# Designing a helical minibinder for UPF0102 protein EGM51_06610

A tryptophan stands near the start of the target's first helix, among hydrophobic and positively charged neighbours. The target is UPF0102 protein EGM51_06610, from the PVC group, and the binder has 90 residues and two helices. All structures and outcomes here are computed predictions, untested by experiment.

Target sequence: MRKWIERLFRHKTETAHLQAGKWGEKQAVRFLKARKWKIIGKRVRSGKHDELDIIADDGNALVFVEVKTRKNEDFGRPFSAVNKEKRRRLSRAAVNYLKKKNAKPDYIRFDVIEVIGRPGGDPEIRHIENAFPLDPAYSLWW

Starting binder: SEAYIAYLERRIDILQGIFTALEARKNALLAAIEEVFEEIDDVDPGSEEHEELEAREEALDDQLQATIRRMDVVTEQLFTLFAELEEAKQ

Structure prediction before any mutation:
Amino acid sequence: MRKWIERLFRHKTETAHLQAGKWGEKQAVRFLKARKWKIIGKRVRSGKHDELDIIADDGNALVFVEVKTRKNEDFGRPFSAVNKEKRRRLSRAAVNYLKKKNAKPDYIRFDVIEVIGRPGGDPEIRHIENAFPLDPAYSLWW
Amino acid sequence: SEAYIAYLERRIDILQGIFTALEARKNALLAAIEEVFEEIDDVDPGSEEHEELEAREEALDDQLQATIRRMDVVTEQLFTLFAELEEAKQ
Repeated sequence: MRKWIERLFRHKTETAHLQAGKWGEKQAVRFLKARKWKIIGKRVRSGKHDELDIIADDGNALVFVEVKTRKNEDFGRPFSAVNKEKRRRLSRAAVNYLKKKNAKPDYIRFDVIEVIGRPGGDPEIRHIENAFPLDPAYSLWW
Repeated sequence: SEAYIAYLERRIDILQGIFTALEARKNALLAAIEEVFEEIDDVDPGSEEHEELEAREEALDDQLQATIRRMDVVTEQLFTLFAELEEAKQ
């Protein structure tokens, strides 16, 4: 009984996370499309353990967009920066993506989109352009 | 009663089997969706093949969400039956 109760709670936790993540990504894509950005990719795998949430073209830059979904009850808190380890992982993922595609865009940047709300509701969207630079451990030749 | 306990235990056993099958289906759908994303990465945006892969991902996601909703129903049923079984055994 106890092991089954733990298994059932794990299911609820895992699926709540999956549903929130999927909803947040859909809202971010909708937001960017409404602004006439071209969506190049979604949930793009880069290497064995890295994933890029959204890759988009805003007309001037190739933009790597990280999506963060959070509850409205955190309203009013300062925007939480992407931590240094995550920035490095995203930088690695972006460079590997560019190499795989043999892509040499004139400009790249990293944006964050915060999606505030719950699945099924109307979100509040915060778009932080140029949220962090490419990690110094990585460089582009061109 | 003993008959009621046996009834609850049969219901629990059946639902545990259904949950296990749904969990396996969920994991298979997650893996299939991952494979579609890998295929999309190698296909030209705007091509007919790209559109077909996006439609396939959407169909797989619909099946995934339906499976999850079914698992949620079974989960609530199992919680209820576990509580009833504990009470009946007192």

Each round mutates the binder, building on the best design so far and being judged against it.

## Round 1: tyrosine in place of Phe82

Phe82, on binder helix 2, rests against target Met1, Trp4 and Ile5. When tyrosine is introduced, the predicted complex is about as tight. All three contacts survive, suggesting room for a hydroxyl, but Phe82 stays.

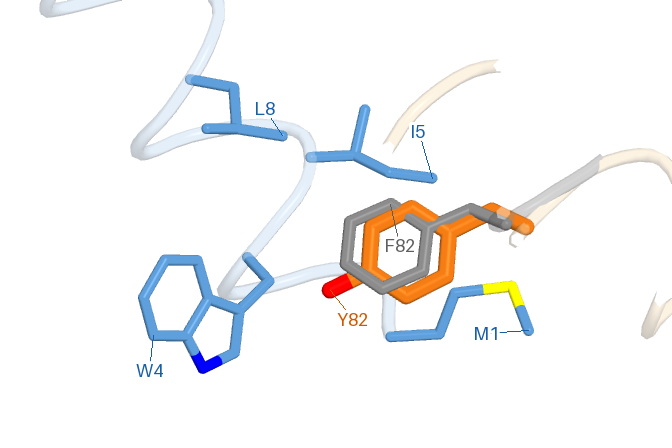
Tyrosine (new, orange) in place of Phe82 (old, gray), with target Met1, Trp4, Ile5 and Leu8 (blue). Throughout, dashed lines are the polar contacts of just the one model drawn; the discussion ignores those that don't recur across predictions.

## Round 2: methionine in place of Phe19, arginine in place of Phe82

Phe19, on helix 1, nestles among target Trp4, Arg7, Leu8 and His11, while Phe82 covers the target helix's tip. The variant is predicted to bind far worse and is dropped. It cannot be placed reliably on the target, and losing either ring could be responsible.

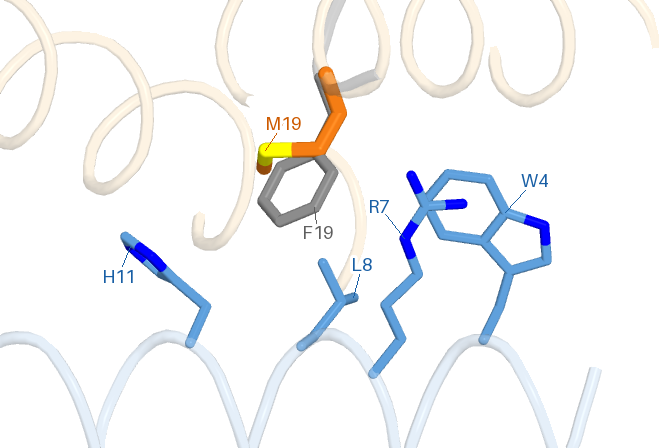
Methionine in place of Phe19, overlaid on the earlier pose, with target Trp4, Arg7, Leu8 and His11.

## Round 3: arginine in place of Gln16, tyrosine in place of Phe79

Gln16 (helix 1) touches target Trp4, and Phe79 (helix 2) touches target Ile5, Leu8 and Phe9. The pair has little effect on predicted binding and is not kept. Arg16 still meets Trp4, while Tyr79 retains only Leu8, so the ring's other contacts may be dispensable.

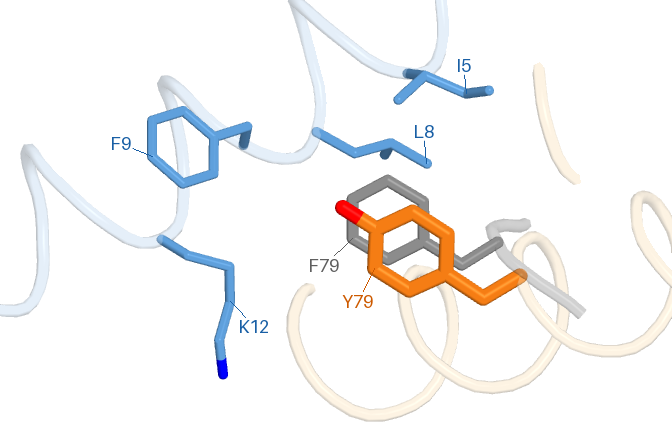
Tyrosine in place of Phe79, with target Ile5, Leu8, Phe9 and Lys12.

## Round 4: alanine in place of Glu84

Glu84, on helix 2, has no lasting target contact. Modelled engagement persists essentially unchanged with alanine, presumably because it too lies outside the interface. Glu84 stays.

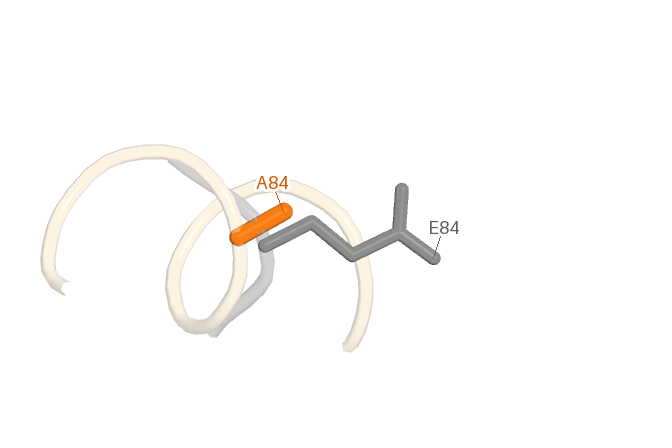
Alanine in place of Glu84, with no target residue nearby.

## Round 5: isoleucine in place of Phe19, tryptophan in place of Glu57

Phe19 lies against the target's first helix, and Glu57, on helix 2, pairs with target Lys22. With both mutations, the predicted complex is far weaker, and they are discarded. No dependable arrangement emerges; the missing ring, missing charge or added bulk could each matter.

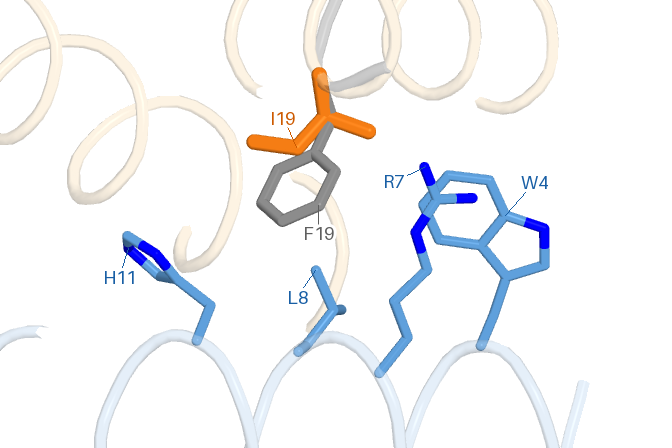
Isoleucine in place of Phe19, overlaid on the earlier pose, with target Trp4, Arg7, Leu8 and His11.

## Round 6: leucine in place of Gln16, tryptophan in place of Phe79

Gln16 borders target Trp4, and Phe79 spans target Ile5, Leu8 and Phe9. This variant is expected to bind far worse and is rejected. Leu16 keeps Trp4, and Trp79 keeps Ile5 and Leu8. However, binder Phe19 loses Trp4, binder Thr20 loses target Arg7, and target Lys12 switches from binder Glu76 to Asp72. Either mutation may shift how the helices sit.

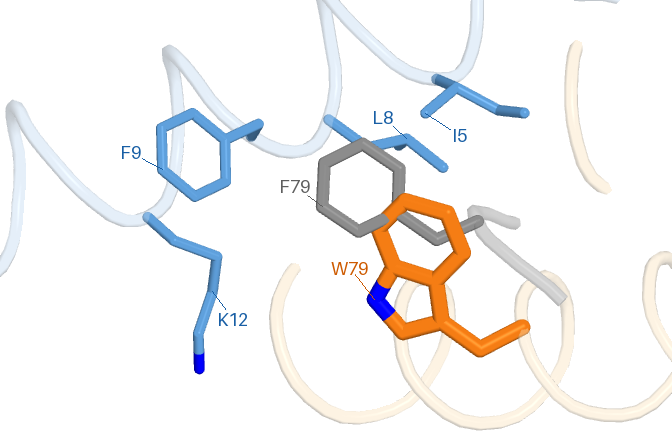
Tryptophan in place of Phe79, with target Ile5, Leu8, Phe9 and Lys12.

## Round 7: aspartate in place of Gln65

Gln65, on helix 2, only grazes target Gln19. Aspartate improves predicted binding and is carried forward. Asp65 forms a salt bridge with target Lys22, which binder Glu57 releases, and binder Asp61 gains one with target Lys26. The added acid probably matches these lysines, one helical turn apart, more closely.

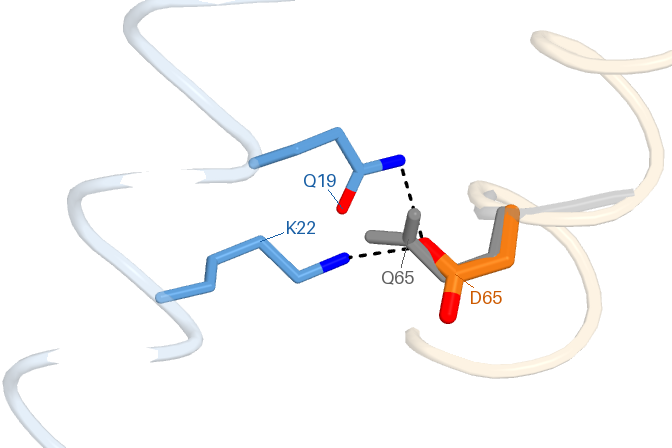
Aspartate in place of Gln65, with target Gln19 and Lys22.

## Round 8: glycine in place of Asp41, tyrosine in place of Phe79

Asp41, late in helix 1, pairs with target Lys100 and Lys101; Phe79 covers the patch around target Leu8. Computed engagement holds about level, and neither mutation is adopted. Gly41 keeps just a backbone hydrogen bond to Lys101, and Tyr79 just Leu8. New contacts, binder Phe37 with target Lys42 and binder Glu54 with target Lys33, may compensate.

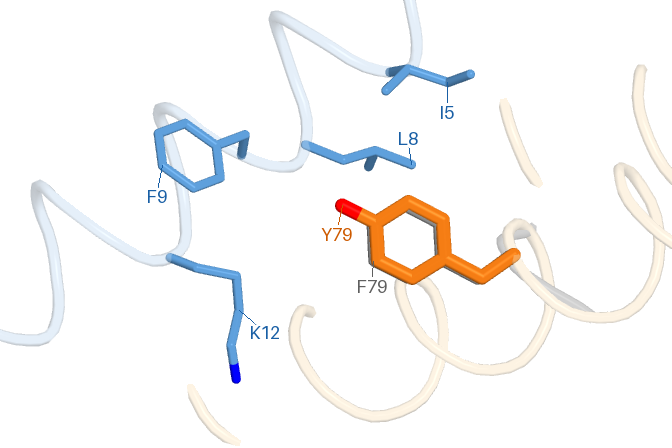
Tyrosine in place of Phe79, with target Ile5, Leu8, Phe9 and Lys12.

## Round 9: leucine in place of Asp61, threonine in place of Ile68

On helix 2, Asp61 bridges target Lys22 and Lys26, and Ile68 leans on target Thr15. When both are replaced, the modelled complex is far weaker, so the originals stay. Both new side chains merely brush the target, and binder Asp41 loses its salt bridge to target Lys101, though binder Lys26 gains one to target Glu14. Lost charge pairing and looser packing are both plausible causes.

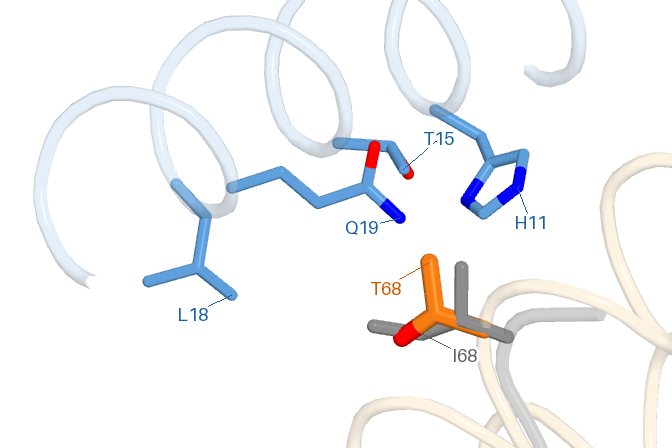
Threonine in place of Ile68, with target His11, Thr15, Leu18 and Gln19.

## Round 10: histidine in place of Phe79

Phe79 contacts target Ile5, Leu8 and Phe9. The histidine variant is predicted to bind about equally and is set aside. Like tyrosine, histidine touches only Leu8, which apparently suffices.

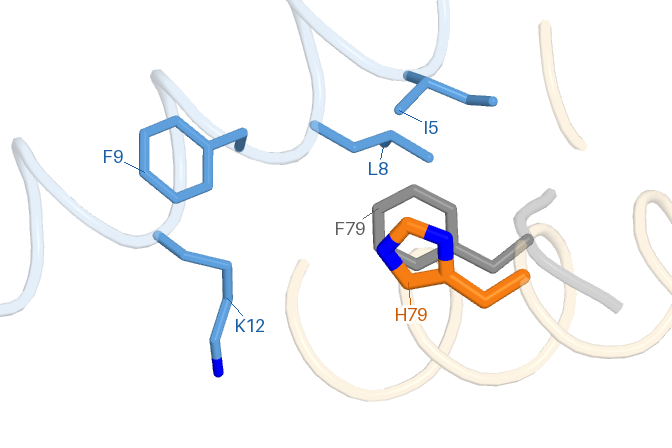
Histidine in place of Phe79, with target Ile5, Leu8, Phe9 and Lys12.

## Round 11: aspartate in place of Glu34, arginine in place of His50

Glu34 (helix 1) pairs with target Arg45, while His50 (helix 2) has no regular target partner. Together the mutations improve predicted binding and are kept. Asp34 bridges both target Arg43 and Arg45, and Arg50 hydrogen bonds to the backbone of target Ile40. The shorter acid, the longer donor or both may secure this strand region.

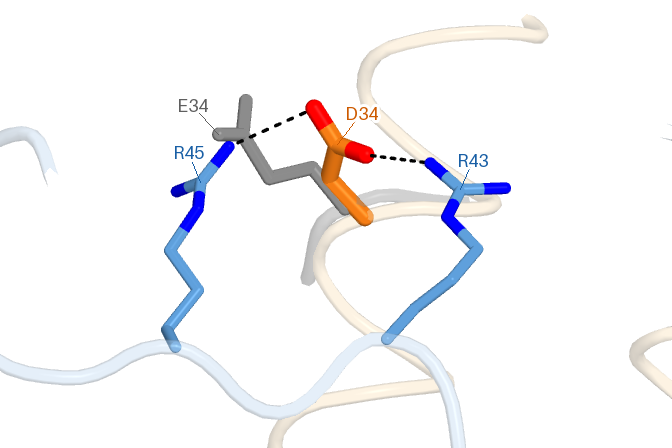
Aspartate in place of Glu34, with target Arg43 and Arg45.

## Round 12: phenylalanine in place of Gln16, histidine in place of Ile68

Gln16 sits against target Trp4, and Ile68 against target Thr15. Predicted engagement wanes sharply, and the variant is dropped. Phe16 additionally reaches target Leu8, and His68 target Leu18, but binder Phe19 loses Trp4 and binder Glu38 loses target Arg45. The new rings may displace more useful contacts.

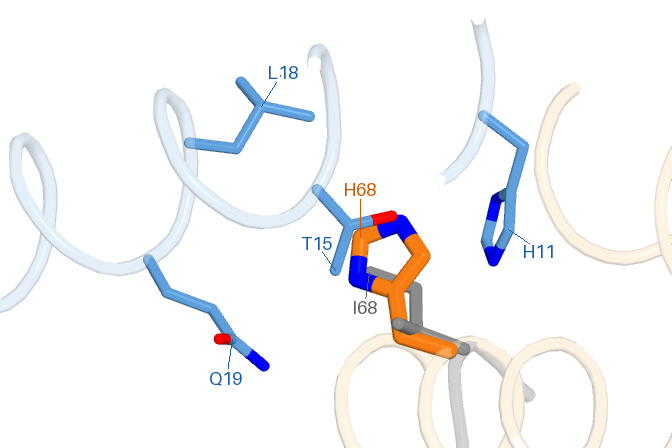
Histidine in place of Ile68, with target His11, Thr15, Leu18 and Gln19.

## Round 13: valine in place of Phe19

Phe19 reaches target Trp4, Arg7, Leu8 and His11. When valine is introduced, the predicted complex is weaker, so Phe19 stays. Valine holds Trp4 and Leu8 but seems too short for the other two. This single mutation isolates the value of phenylalanine here.

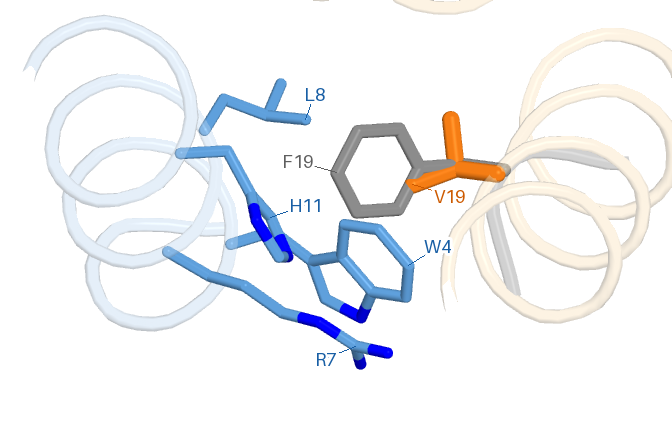
Valine in place of Phe19, with target Trp4, Arg7, Leu8 and His11.

## Round 14: aspartate in place of Glu38, asparagine in place of Asp41

On helix 1, Glu38 pairs with target Arg45, and Asp41 with target Lys100 and Lys101. The variant is expected to bind better and becomes the best design so far. Asp38 both pairs with and lies against Arg45. Asn41 trades salt bridges for a hydrogen bond to the backbone of target Lys42, while binder Asp42 picks up Lys101. Closer packing or the amide's ability to donate a hydrogen bond could explain the gain.

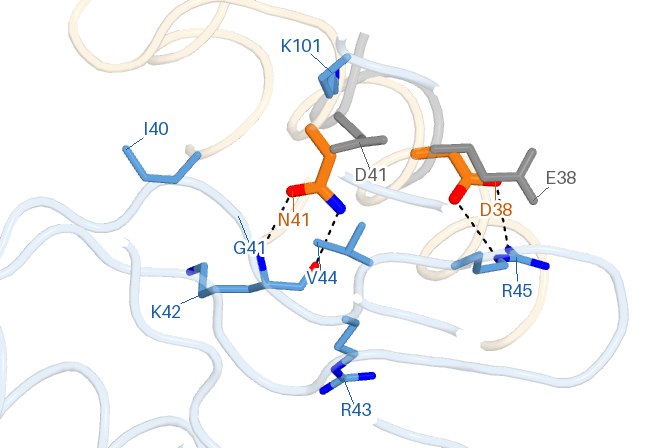
Asparagine in place of Asp41 and aspartate in place of Glu38, with target Ile40 through Arg45 and Lys101.

## Round 15: aspartate in place of Glu76

Glu76, on helix 2, forms a salt bridge with target Lys12. Aspartate has little effect on computed binding and is not retained. It scarcely reaches Lys12, suggesting that this bridge contributes little.

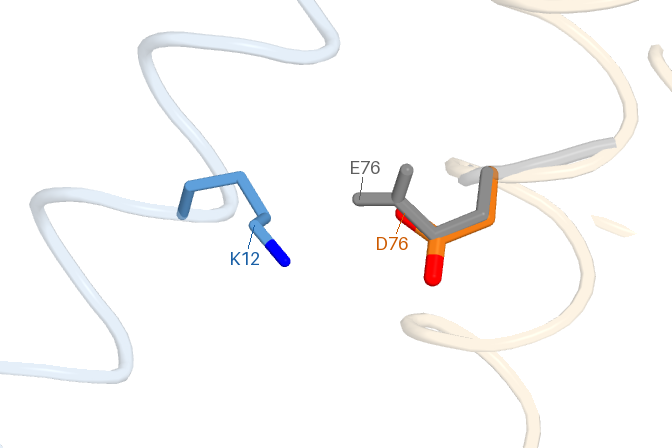
Aspartate in place of Glu76, with target Lys12.

## Round 16: valine in place of Gln16, asparagine in place of Ile68

Gln16 meets target Trp4, and Ile68 meets target Thr15. Modelled engagement falls steeply, and the pair is discarded. Both contacts remain, but binder Phe19 and Thr20 lose target Arg7. Valine and asparagine both suit helices rather poorly, so either might disturb the fit.

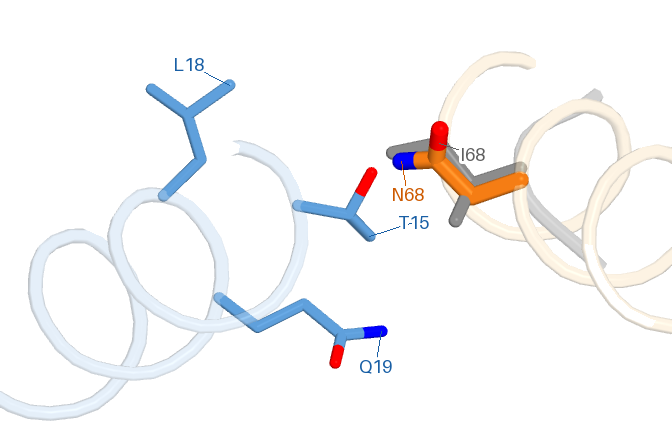
Asparagine in place of Ile68, with target Thr15, Leu18 and Gln19.

## Round 17: arginine in place of Thr20

Thr20, on helix 1, hydrogen bonds to target Arg7. With arginine, the predicted complex is much the same, and Thr20 stays. Arg20 rests on target Trp4 but brings positive charge near Arg7, effects that may cancel.

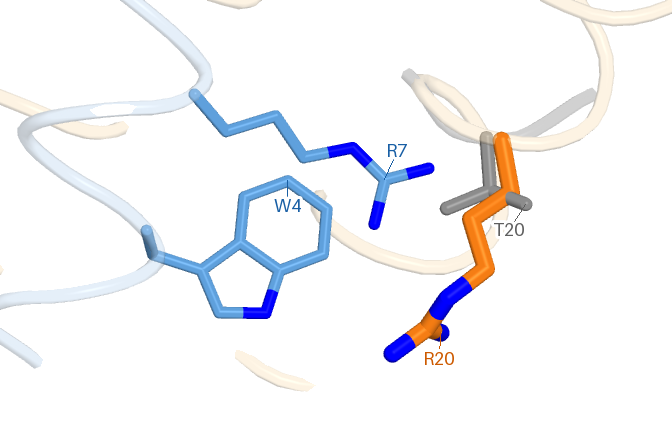
Arginine in place of Thr20, with target Trp4 and Arg7.

## What the target wants

The overall best design comes from round 14 and is predicted to bind far better than the start. It carries aspartates at 34, 38 and 65, asparagine at 41 and arginine at 50.

Final binder: SEAYIAYLERRIDILQGIFTALEARKNALLAAIDEVFDEINDVDPGSEEREELEAREEALDDQLDATIRRMDVVTEQLFTLFAELEEAKQ

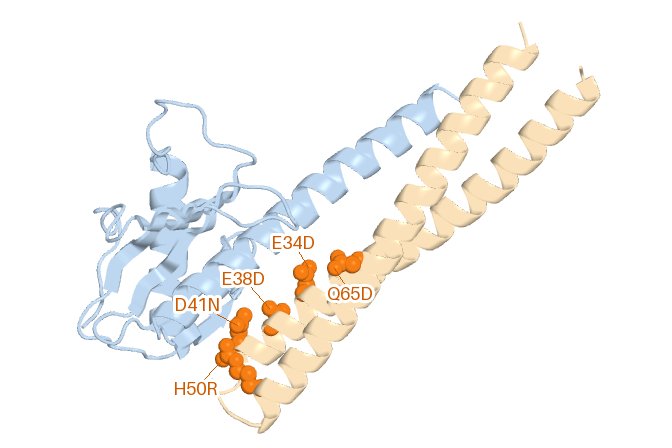
The final complex, with the target pale blue, the binder pale orange and mutated side chains as orange spheres.

Around target Trp4 and Leu8, the predictions favor rings: phenylalanine at binder position 19, phenylalanine or tyrosine at 82, and either of those or histidine at 79.

Elsewhere they favor short acids facing positive charge, with binder Asp61 and Asp65 by target Lys22 and Lys26, and binder Asp34 and Asp38 by target Arg45. Binder Asn41 and Arg50 add hydrogen bonds to the target's backbone. Of the retained mutations, only Asp65 is tested alone.

The predictions argue against shrinking binder Phe19. They also suggest avoiding hydrophobic residues at 16 and 61, polar ones at 68, tryptophan at 57 or 79 and arginine at 82, although each appears only alongside another mutation.